Side-chain swaps in an antibody against a DUF4123 protein

The target is a DUF4123 domain-containing protein from Rhodanobacteraceae, possibly a single domain of it. Its binding site is largely helical, with tyrosine, histidine and arginine side chains flanked by a loop and a hydrophobic patch.

Target sequence: MRIVFKHEQQHIYAVLDGCMLAELPQRLQSSGCPCSCLFSGTLDPMLESAAPWLVELPAQAPFTRAILREVWNEHAGILLQTAAEIDLYTVRHHLRRFLRVSGPGGAPMLFRFYDPRAFRITVPRLRQADYKAFIGPLQGVFTEADDTVGALYFTADGAIEGQRLSFQLATTG

Starting antibody Fv: VH: EVKLEESGGGLVQPGGSMKLSCAASGFKLEYYSMDWVRQSPEKGLEWVAEIDYYFGSVAIHYAESVKGRFTVSRDDSKSSVYLQMNSLRAEDTGIYYCSGFERAYWGQGTLVTVSA VL: QVVLTQSPGIMSASPGEKVTITCSASSSVEEMYWFQQKPGTSPKLWIYSASNLISGVPARFRGSGSGTSYSLTISRMEAEDAATYYCQQEKDGIITFGGGTKLEIK

Predicted complex (target, then binder):
């Protein structure tokens, strides 16, 4: 099965973990791909470099193939699939609502949903309403599988757990 | 296509009450921020209230000028947001907009006039 | 609550001129937005996160700033850019707008 990059009616976004990818903000800025940091406010350069970054990955951009090859199976991010009318701002607004969760004793904690290891443990175990809310305006989320062979694909209309897929990056015409 | 349409505005006396409605289509209302913003020639744009979904909860915030007098609510089954306005004052006069997705989408507005 | 002061309140610019509109906050903010509004229409979100253009906004627009000092710049004024521009901040769930800057074409 081919990856979903082939359709002008769909967008692919990534949430990339700055902790796992050196000089991520500078690399994104140089790519020309639309991107935005998921954290608010003025960050010092170290925090900005370690933050999660949302980026739109156009199928034909050279950066898309390069970055996906670098990040897959490296715990460095997740992929998001949307309909074409869903823009970067909408995805950013949606994702930011899930960065904070209540931890033990009610303390606010960072939910690192963009780490595929944390994603696979936490998201499938959400209550059905919360799971559907998390998928929100997305068609689906791709993560690395725990065995490094394929991918998991999570949708609002499917089971809470992701569907195991053979994952293959392909360019489309 | 996302569409927001306000209704319920009109003329009301000071101290009166009015309920505004915002019909939303093209998205699932319950998962996103919805705001009321008003506009007058004297004050320009003024945020009034927000109702939002946060993971596992709902957050509601009000501008200080309306706190205790206005109540924002939503009915997800009707894809609608409401603004109940009580103890209305002349300074509440303006065009009231419904806005969503952190003010990415706006309705056309509904005029509220508070006048003796 | 954070007070936003825009400057200037009103200005004119000729086609091709560089335009700068400023927004000063009484304290640090978490999010900074810019809106464009033309007479008889609803405001339009123009810039988010201080510097990110909304899809469809012309590349001649630029947002910048941090902390308490923000600006919107048009590198070359066009007739269609005549509008009122508002900055808007968010902090701790509380939202405030600037007083607006009316930009007119000469």
């Amino acid at each position: 099965m081919r990856i979903v990059f082939k359709h002008e009616q769909q967008h692919i976004y990534a949430v990339l973990d700055g902790c796992m990818l050196a000089e991520l903000p500078q690399r994104l800025q140089s790519s020309g791909c639309p991107c935005s940091c998921l954290f608010s406010g003025t960050l010092d350069p170290m925090l900005e470099s370690a933050a999660p970054w949302l980026v739109e990955l156009p199928a034909q951009a050279p950066f898309t193939r390069a970055i996906l090859r670098e990040v897959w199976n490296e715990h460095a991010g997740i992929l998001l699939q949307t309909a074409a009318e869903i823009d970067l701002y909408t995805v950013r607004h949606h994702l930011r609502r899930f960065l904070r969760v209540s931890g033990p004793g009610g303390a606010p904690m960072l939910f690192r949903f963009y780490d595929p290891r944390a994603f696979r443990i936490t998201v499938p175990r959400l209550r059905q309403a919360d799971y559907k809310a998390f998928i929100g305006p997305l068609q689906g989320v791709f993560t690395e599988a725990d065995d490094t062979v394929g991918a998991l694909y999570f949708t609002a209309d499917g089971a809470i757990e992701g569907q195991r897929l053979s994952f293959q990056l392909a360019t489309t015409g | 296509e996302v569409k927001l349409e306000e209704s319920g505005g009109g003329l009301v006396q000071p101290g009166g009450s009015m309920k505004l409605s915002c019909a939303a289509s093209g998205f699932k209302l319950e998962y996103y921020s919805m705001d009321w913003v008003r506009q007058s020639p004297e004050k320009g744009l003024e945020w009034v209230a927000e109702i939002d979904y946060y993971f596992g909860s709902v957050a509601i915030h009000y501008a200080e000028s309306v706190k205790g007098r206005f109540t924002v609510s939503r009915d997800d089954s009707k894809s609608s947001v409401y603004l109940q306005m009580n103890s209305l004052r002349a300074e509440d006069t303006g065009i009231y907009y419904c806005s969503g997705f952190e003010r990415a989408y706006w309705g056309q507005g509904t005029l509220v006039t508070v006048s003796a | 609550q954070v007070v936003l002061t825009q400057s200037p309140g009103i200005m004119s610019a000729s086609p091709g001129e560089k335009v700068t509109i400023t927004c000063s906050a009484s304290s640090s903010v978490e999010e900074m937005y810019w809106f464009q509004q033309k007479p008889g229409t609803s405001p339009k979100l123009w810039i988010y996160s201080a510097s990110n253009l909304i899809s469809g906004v012309p590349a001649r627009f630029r947002g910048s700033g941090s902390g308490t000092s923000y600006s919107l710049t048009i590198s070359r004024m066009e007739a269609e850019d005549a509008a009122t521009y508002y900055c808007q901040q968010e902090k701790d769930g509380i939202i405030t707008f600037g007083g607006g800057t009316k930009l007119e074409i000469k």

All structures and binding outcomes here are computed predictions, not measurements. Antibody residues are marked HC (heavy chain) or LC (light chain) and numbered sequentially along each chain; unmarked residues are the target's.

Does the HC p.Tyr31Asp mutant bind more tightly than the starting design? Prediction: no, less tightly. This CDR-H1 position keeps its backbone hydrogen bond to Arg97 but no longer rests against Ala133. A short, charged aspartate is probably a poor substitute for the ring's broad surface.

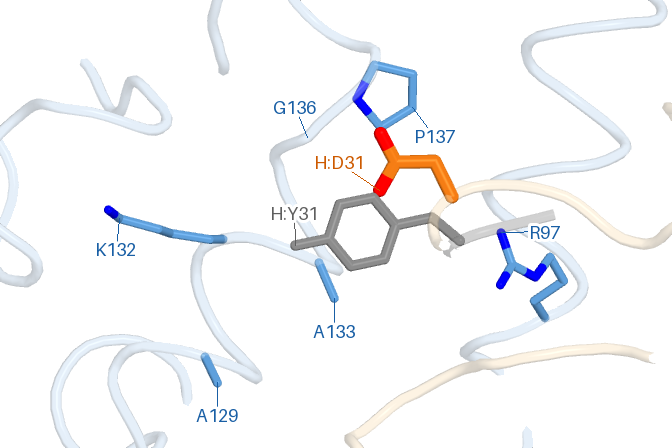
HC p.Tyr31Asp near Arg97 and Ala133, with the old side chain gray, the new one orange and target residues blue. Here and below, any dashes link polar atoms that lie close in one sampled model; the text follows the consensus of the predictions, so the two can differ.

How does HC p.Asp52Gly/LC p.Val29Ala compare with the starting design? Prediction: it binds much more weakly. HC Asp52 in CDR-H2 forms a salt bridge with Arg97, while LC Val29 in CDR-L1 only grazes Gly41. The mutant cannot be placed reliably on the target. Losing the salt bridge is the likelier cause, though neither swap is tested alone.

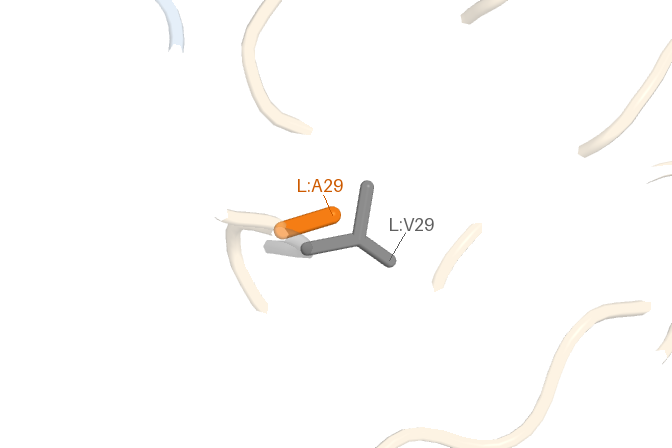
LC p.Val29Ala, with no target residue near enough to draw.

Does HC p.Tyr31Ile/LC p.Glu31Trp loosen the antibody's hold? Prediction: yes, greatly. LC Glu31 in CDR-L1 hydrogen-bonds to Ser40 and forms salt bridges with Arg92 and Arg96, a charge pairing that bulky, neutral tryptophan cannot supply. The HC Tyr31 ring against Ala133 goes too. With no dependable model of this complex, either loss could be responsible.

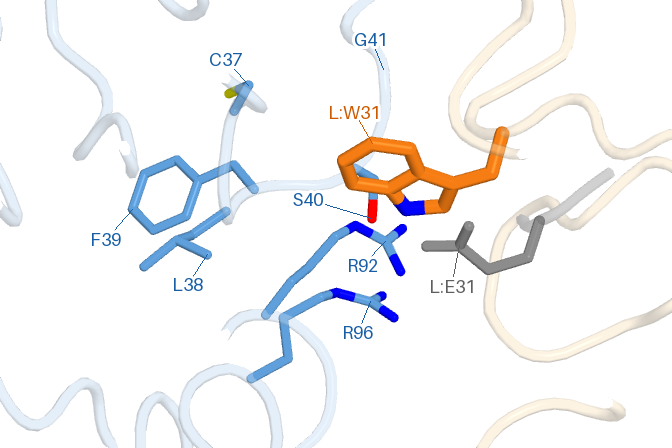
LC p.Glu31Trp near Ser40, Arg92 and Arg96.

What does HC p.Tyr32Asn/HC p.Phe55Trp do to target engagement? Prediction: probably strengthens it, and both swaps carry forward. In CDR-H1, HC Asn32 trades packing against His94 and Pro137 for a hydrogen bond to His93. In CDR-H2, HC Trp55 keeps the contacts with Phe98, Val101, Leu126 and Asp130, reaches Phe111 and adds a backbone hydrogen bond to Arg97. The larger ring plausibly suits this hydrophobic patch, but the credit cannot be divided.

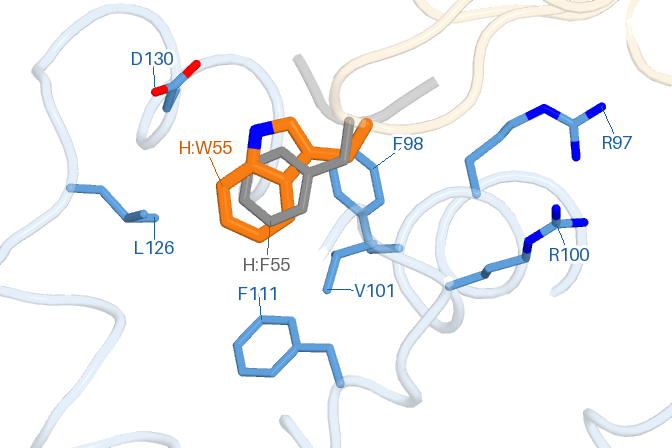
HC p.Phe55Trp among Phe98, Val101, Phe111 and Leu126.

Does HC p.Phe101Asn bind more tightly than the best design so far? Prediction: yes, more tightly, and the swap is kept. In CDR-H3, phenylalanine lies against His93 and bonds to Tyr89 through its backbone. Asparagine instead nestles against Tyr89 and Thr90 and hydrogen-bonds to the latter. A small amide seems to suit this polar stretch of helix.

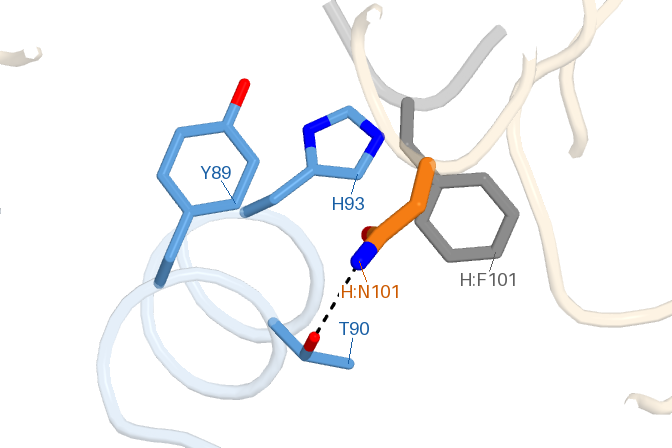
HC p.Phe101Asn beside Tyr89, Thr90 and His93.

How does HC p.Asn101Gln/LC p.Ser49Trp compare with the best design so far? Prediction: it binds much more weakly. The longer glutamine gives up the Thr90 hydrogen bond and lies against His93. In CDR-L2, LC Ser49 only brushes Ser36 and Arg92, whereas tryptophan presses against both, plus Leu88 and Tyr89. That extra contact may amount to crowding.

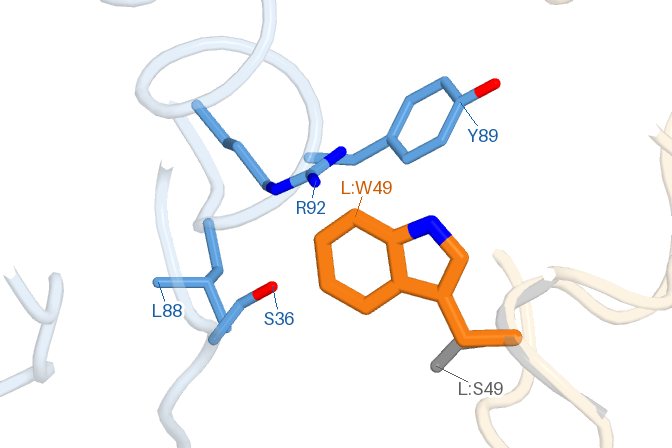
LC p.Ser49Trp near Ser36, Leu88, Tyr89 and Arg92, with the old binder overlaid on the new pose.

Does HC p.Tyr54Val weaken the hold? Prediction: no, it is about the same, and tyrosine stays. This CDR-H2 residue loses a hydrogen bond to the Arg100 backbone but still touches Arg97 and now meets Phe98. Neighboring HC Tyr53 loses its side-chain hydrogen bonds to His94 and Arg97, suggesting that these are dispensable or compensated.

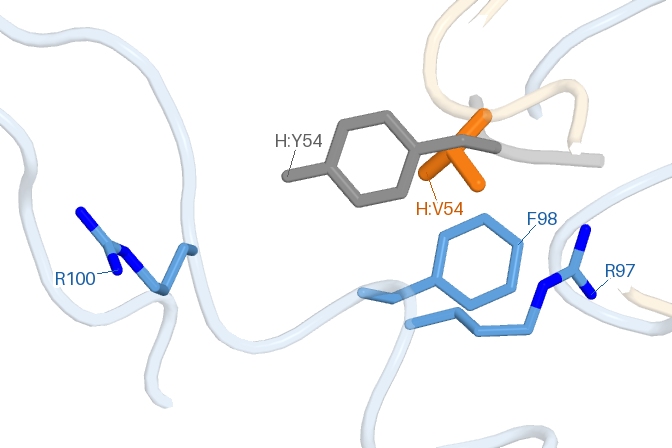
HC p.Tyr54Val beside Arg97, Phe98 and Arg100.

What follows for engagement from LC p.Ser49Trp alone? Prediction: probably a steep drop. Serine's light touch on Ser36 and Arg92 gives way to a complex too uncertain to interpret. Tryptophan is damaging even with HC Asn101 intact, which supports the idea that room here is limited.

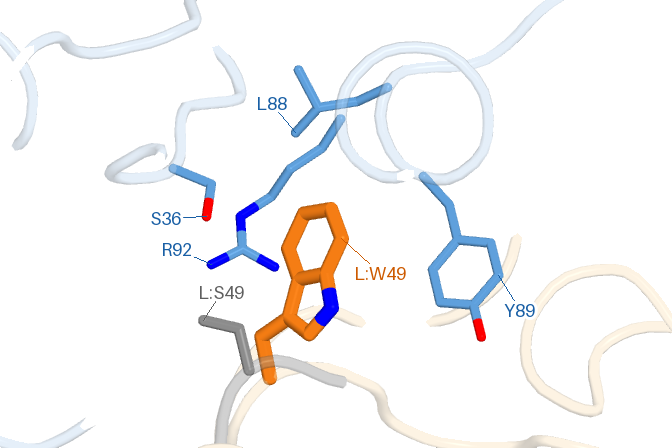
LC p.Ser49Trp with Ser36, Leu88, Tyr89 and Arg92.

Is HC p.Tyr53Phe/HC p.Trp55Asn a tighter binder than the best design so far? Prediction: no, a far weaker one. HC Tyr53 in CDR-H2 hydrogen-bonds to His94 and Arg97 and leans on Phe98, while phenylalanine scarcely reaches Arg97. HC Asn55 touches Ala129 and bonds to Asp130 but abandons the hydrophobic patch. Both changes may contribute.

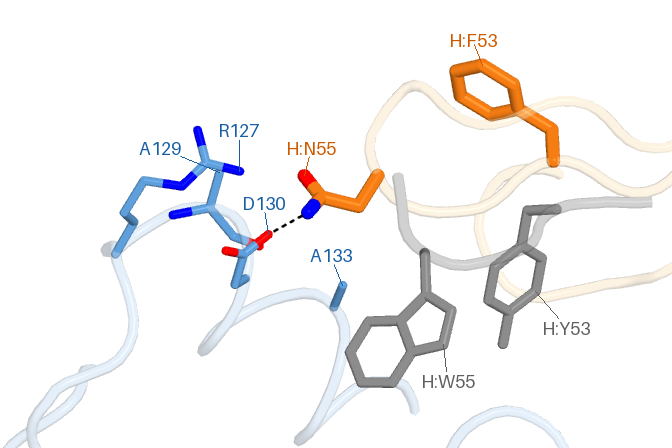
HC p.Tyr53Phe/HC p.Trp55Asn near Ala129, Asp130 and Ala133, with the old binder overlaid on the new pose.

How does the reversal HC p.Trp55Phe compare with the best design so far? Prediction: it binds about equally, and tryptophan stays. Phenylalanine loses Phe111, Leu126 and a hydrogen bond to the Arg100 backbone, yet still covers Phe98, Val101, Asp130 and Phe134. Either aromatic ring appears sufficient, a reason not to credit the earlier gain to tryptophan alone.

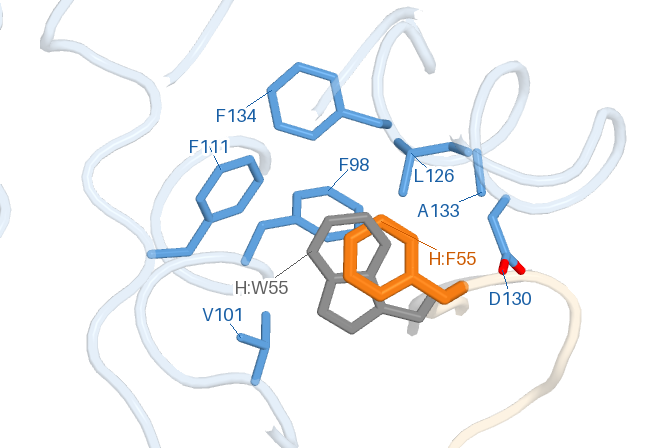
HC p.Trp55Phe among Phe98, Val101, Phe111 and Phe134.

Does HC p.Ser33Val/LC p.Ser49Val reduce the hold? Prediction: yes, it does. HC Ser33 in CDR-H1 hydrogen-bonds to His93, whereas valine has no hydroxyl and merely skims Arg97. LC Val49 makes fuller contact with Arg92 than serine does. The cost could come from the missing bond, the added bulk or both.

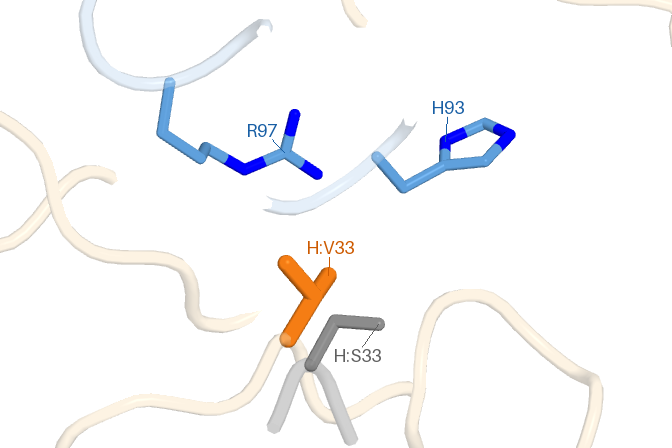
HC p.Ser33Val near His93 and Arg97.

What does HC p.Tyr31Phe mean for engagement? Prediction: probably no real change, so tyrosine remains. Phenylalanine keeps the contact with Gly136 and adds Lys132. Taken with the aspartate mutant, this suggests that the ring matters more than its hydroxyl.

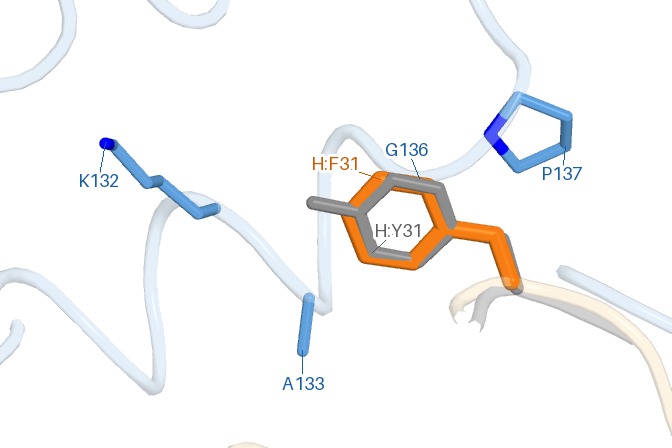
HC p.Tyr31Phe beside Lys132, Ala133, Gly136 and Pro137.

Does HC p.Tyr53Lys/HC p.Trp55Phe bind more tightly than the best design so far? Prediction: no, less tightly. HC Phe55 still covers the hydrophobic patch and is neutral on its own, which points to the lysine. It retains only the backbone bond to Arg97, losing tyrosine's contacts with His94 and Phe98, and its positive charge may be unwelcome beside arginine.

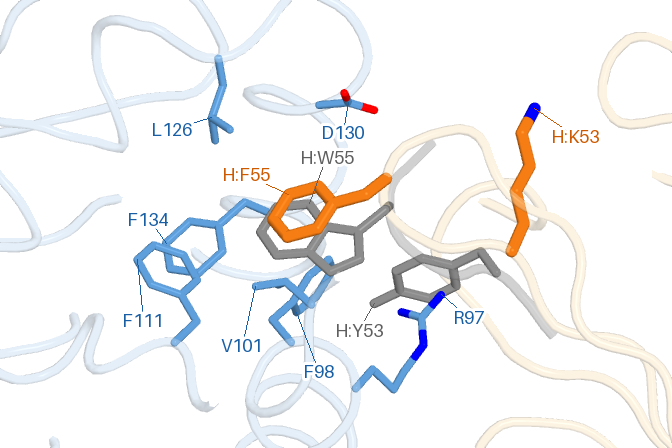
HC p.Tyr53Lys/HC p.Trp55Phe near Arg97, Phe98, Val101 and Phe134.

How does HC p.Asn32Tyr/HC p.Glu102Gly fare against the best design so far? Prediction: it binds more tightly, and both swaps are kept. HC Asn32 by now hardly meets Arg97, while the restored tyrosine sits against Thr90 and Pro137. In CDR-H3, glycine sheds glutamate's contacts with His93 but preserves the backbone bond to Tyr89. Renewed ring packing or a more flexible loop could explain the gain.

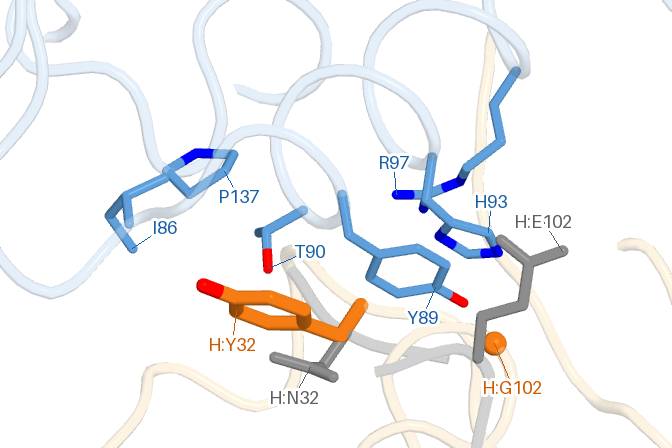
HC p.Asn32Tyr/HC p.Glu102Gly near Tyr89, Thr90, His93 and Pro137.

Does LC p.Asn52Gln loosen the hold? Prediction: no, it is essentially unaffected, and asparagine stays. Glutamine loses this CDR-L2 position's hydrogen bond to the Cys35 backbone and only brushes Cys35 and Ser36, so that bond seems to contribute little.

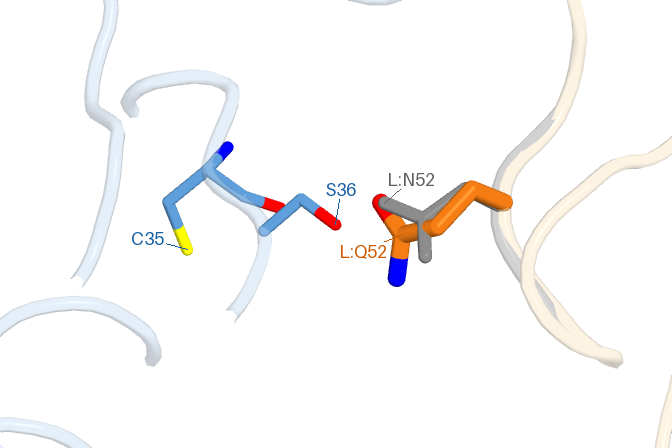
LC p.Asn52Gln beside Cys35 and Ser36.

What happens to engagement with LC p.Glu31Tyr/LC p.Tyr48Leu? Prediction: it probably becomes far weaker. LC Tyr31 still touches Ser40 and hydrogen-bonds to Arg92, but the salt bridges to Arg92 and Arg96 disappear. In the framework, LC Leu48 keeps Tyr89 and loses Arg92. Lost charge pairing would fit both mutants that replace LC Glu31, although each carries another swap.

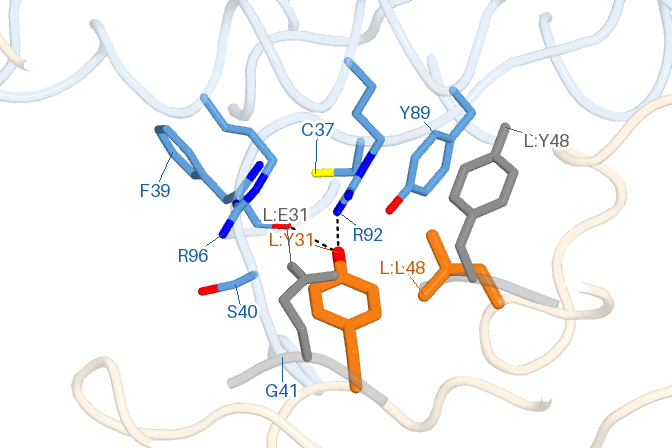
LC p.Glu31Tyr/LC p.Tyr48Leu near Ser40, Tyr89, Arg92 and Arg96.

The best design overall is HC p.Phe55Trp/HC p.Phe101Asn/HC p.Glu102Gly, with HC Tyr32 back as it began. It is predicted to bind far better than the start, and its interface is modelled with confidence.

Final sequence: VH: EVKLEESGGGLVQPGGSMKLSCAASGFKLEYYSMDWVRQSPEKGLEWVAEIDYYWGSVAIHYAESVKGRFTVSRDDSKSSVYLQMNSLRAEDTGIYYCSGNGRAYWGQGTLVTVSA VL: QVVLTQSPGIMSASPGEKVTITCSASSSVEEMYWFQQKPGTSPKLWIYSASNLISGVPARFRGSGSGTSYSLTISRMEAEDAATYYCQQEKDGIITFGGGTKLEIK

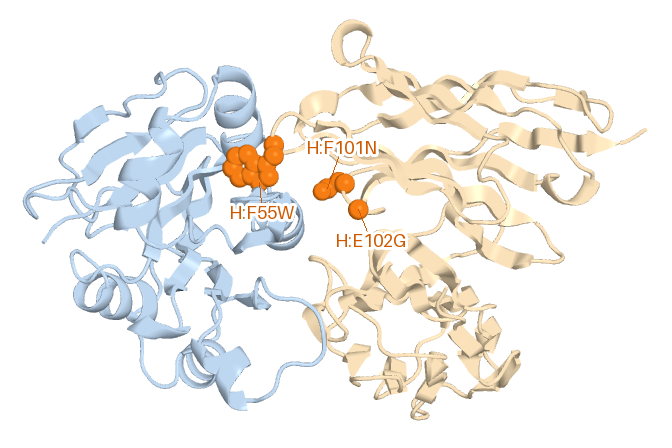
The final complex, with the target pale blue, the antibody pale orange and side chains that differ from the start as orange spheres.

So what does this target want? The predictions favor an aromatic ring at HC position 55, tryptophan or phenylalanine, on the patch around Phe98 and Val101. Beside Tyr89 and Thr90 they favor small, polar HC Asn101, the only improvement shown by a swap on its own. HC Gly102 and HC Tyr32 are favored as a pair. HC position 31 does well with tyrosine or phenylalanine, and HC position 53 with tyrosine.

They also favor keeping acids opposite the arginines, HC Asp52 for Arg97 and LC Glu31 for Arg92 and Arg96, and the HC Ser33 hydroxyl near His93, though this evidence comes from paired swaps. HC position 54 tolerates valine, and LC position 52 glutamine. The clearest things to avoid are bulky tryptophan in place of LC Ser49, aspartate in place of HC Tyr31 and lysine in place of HC Tyr53.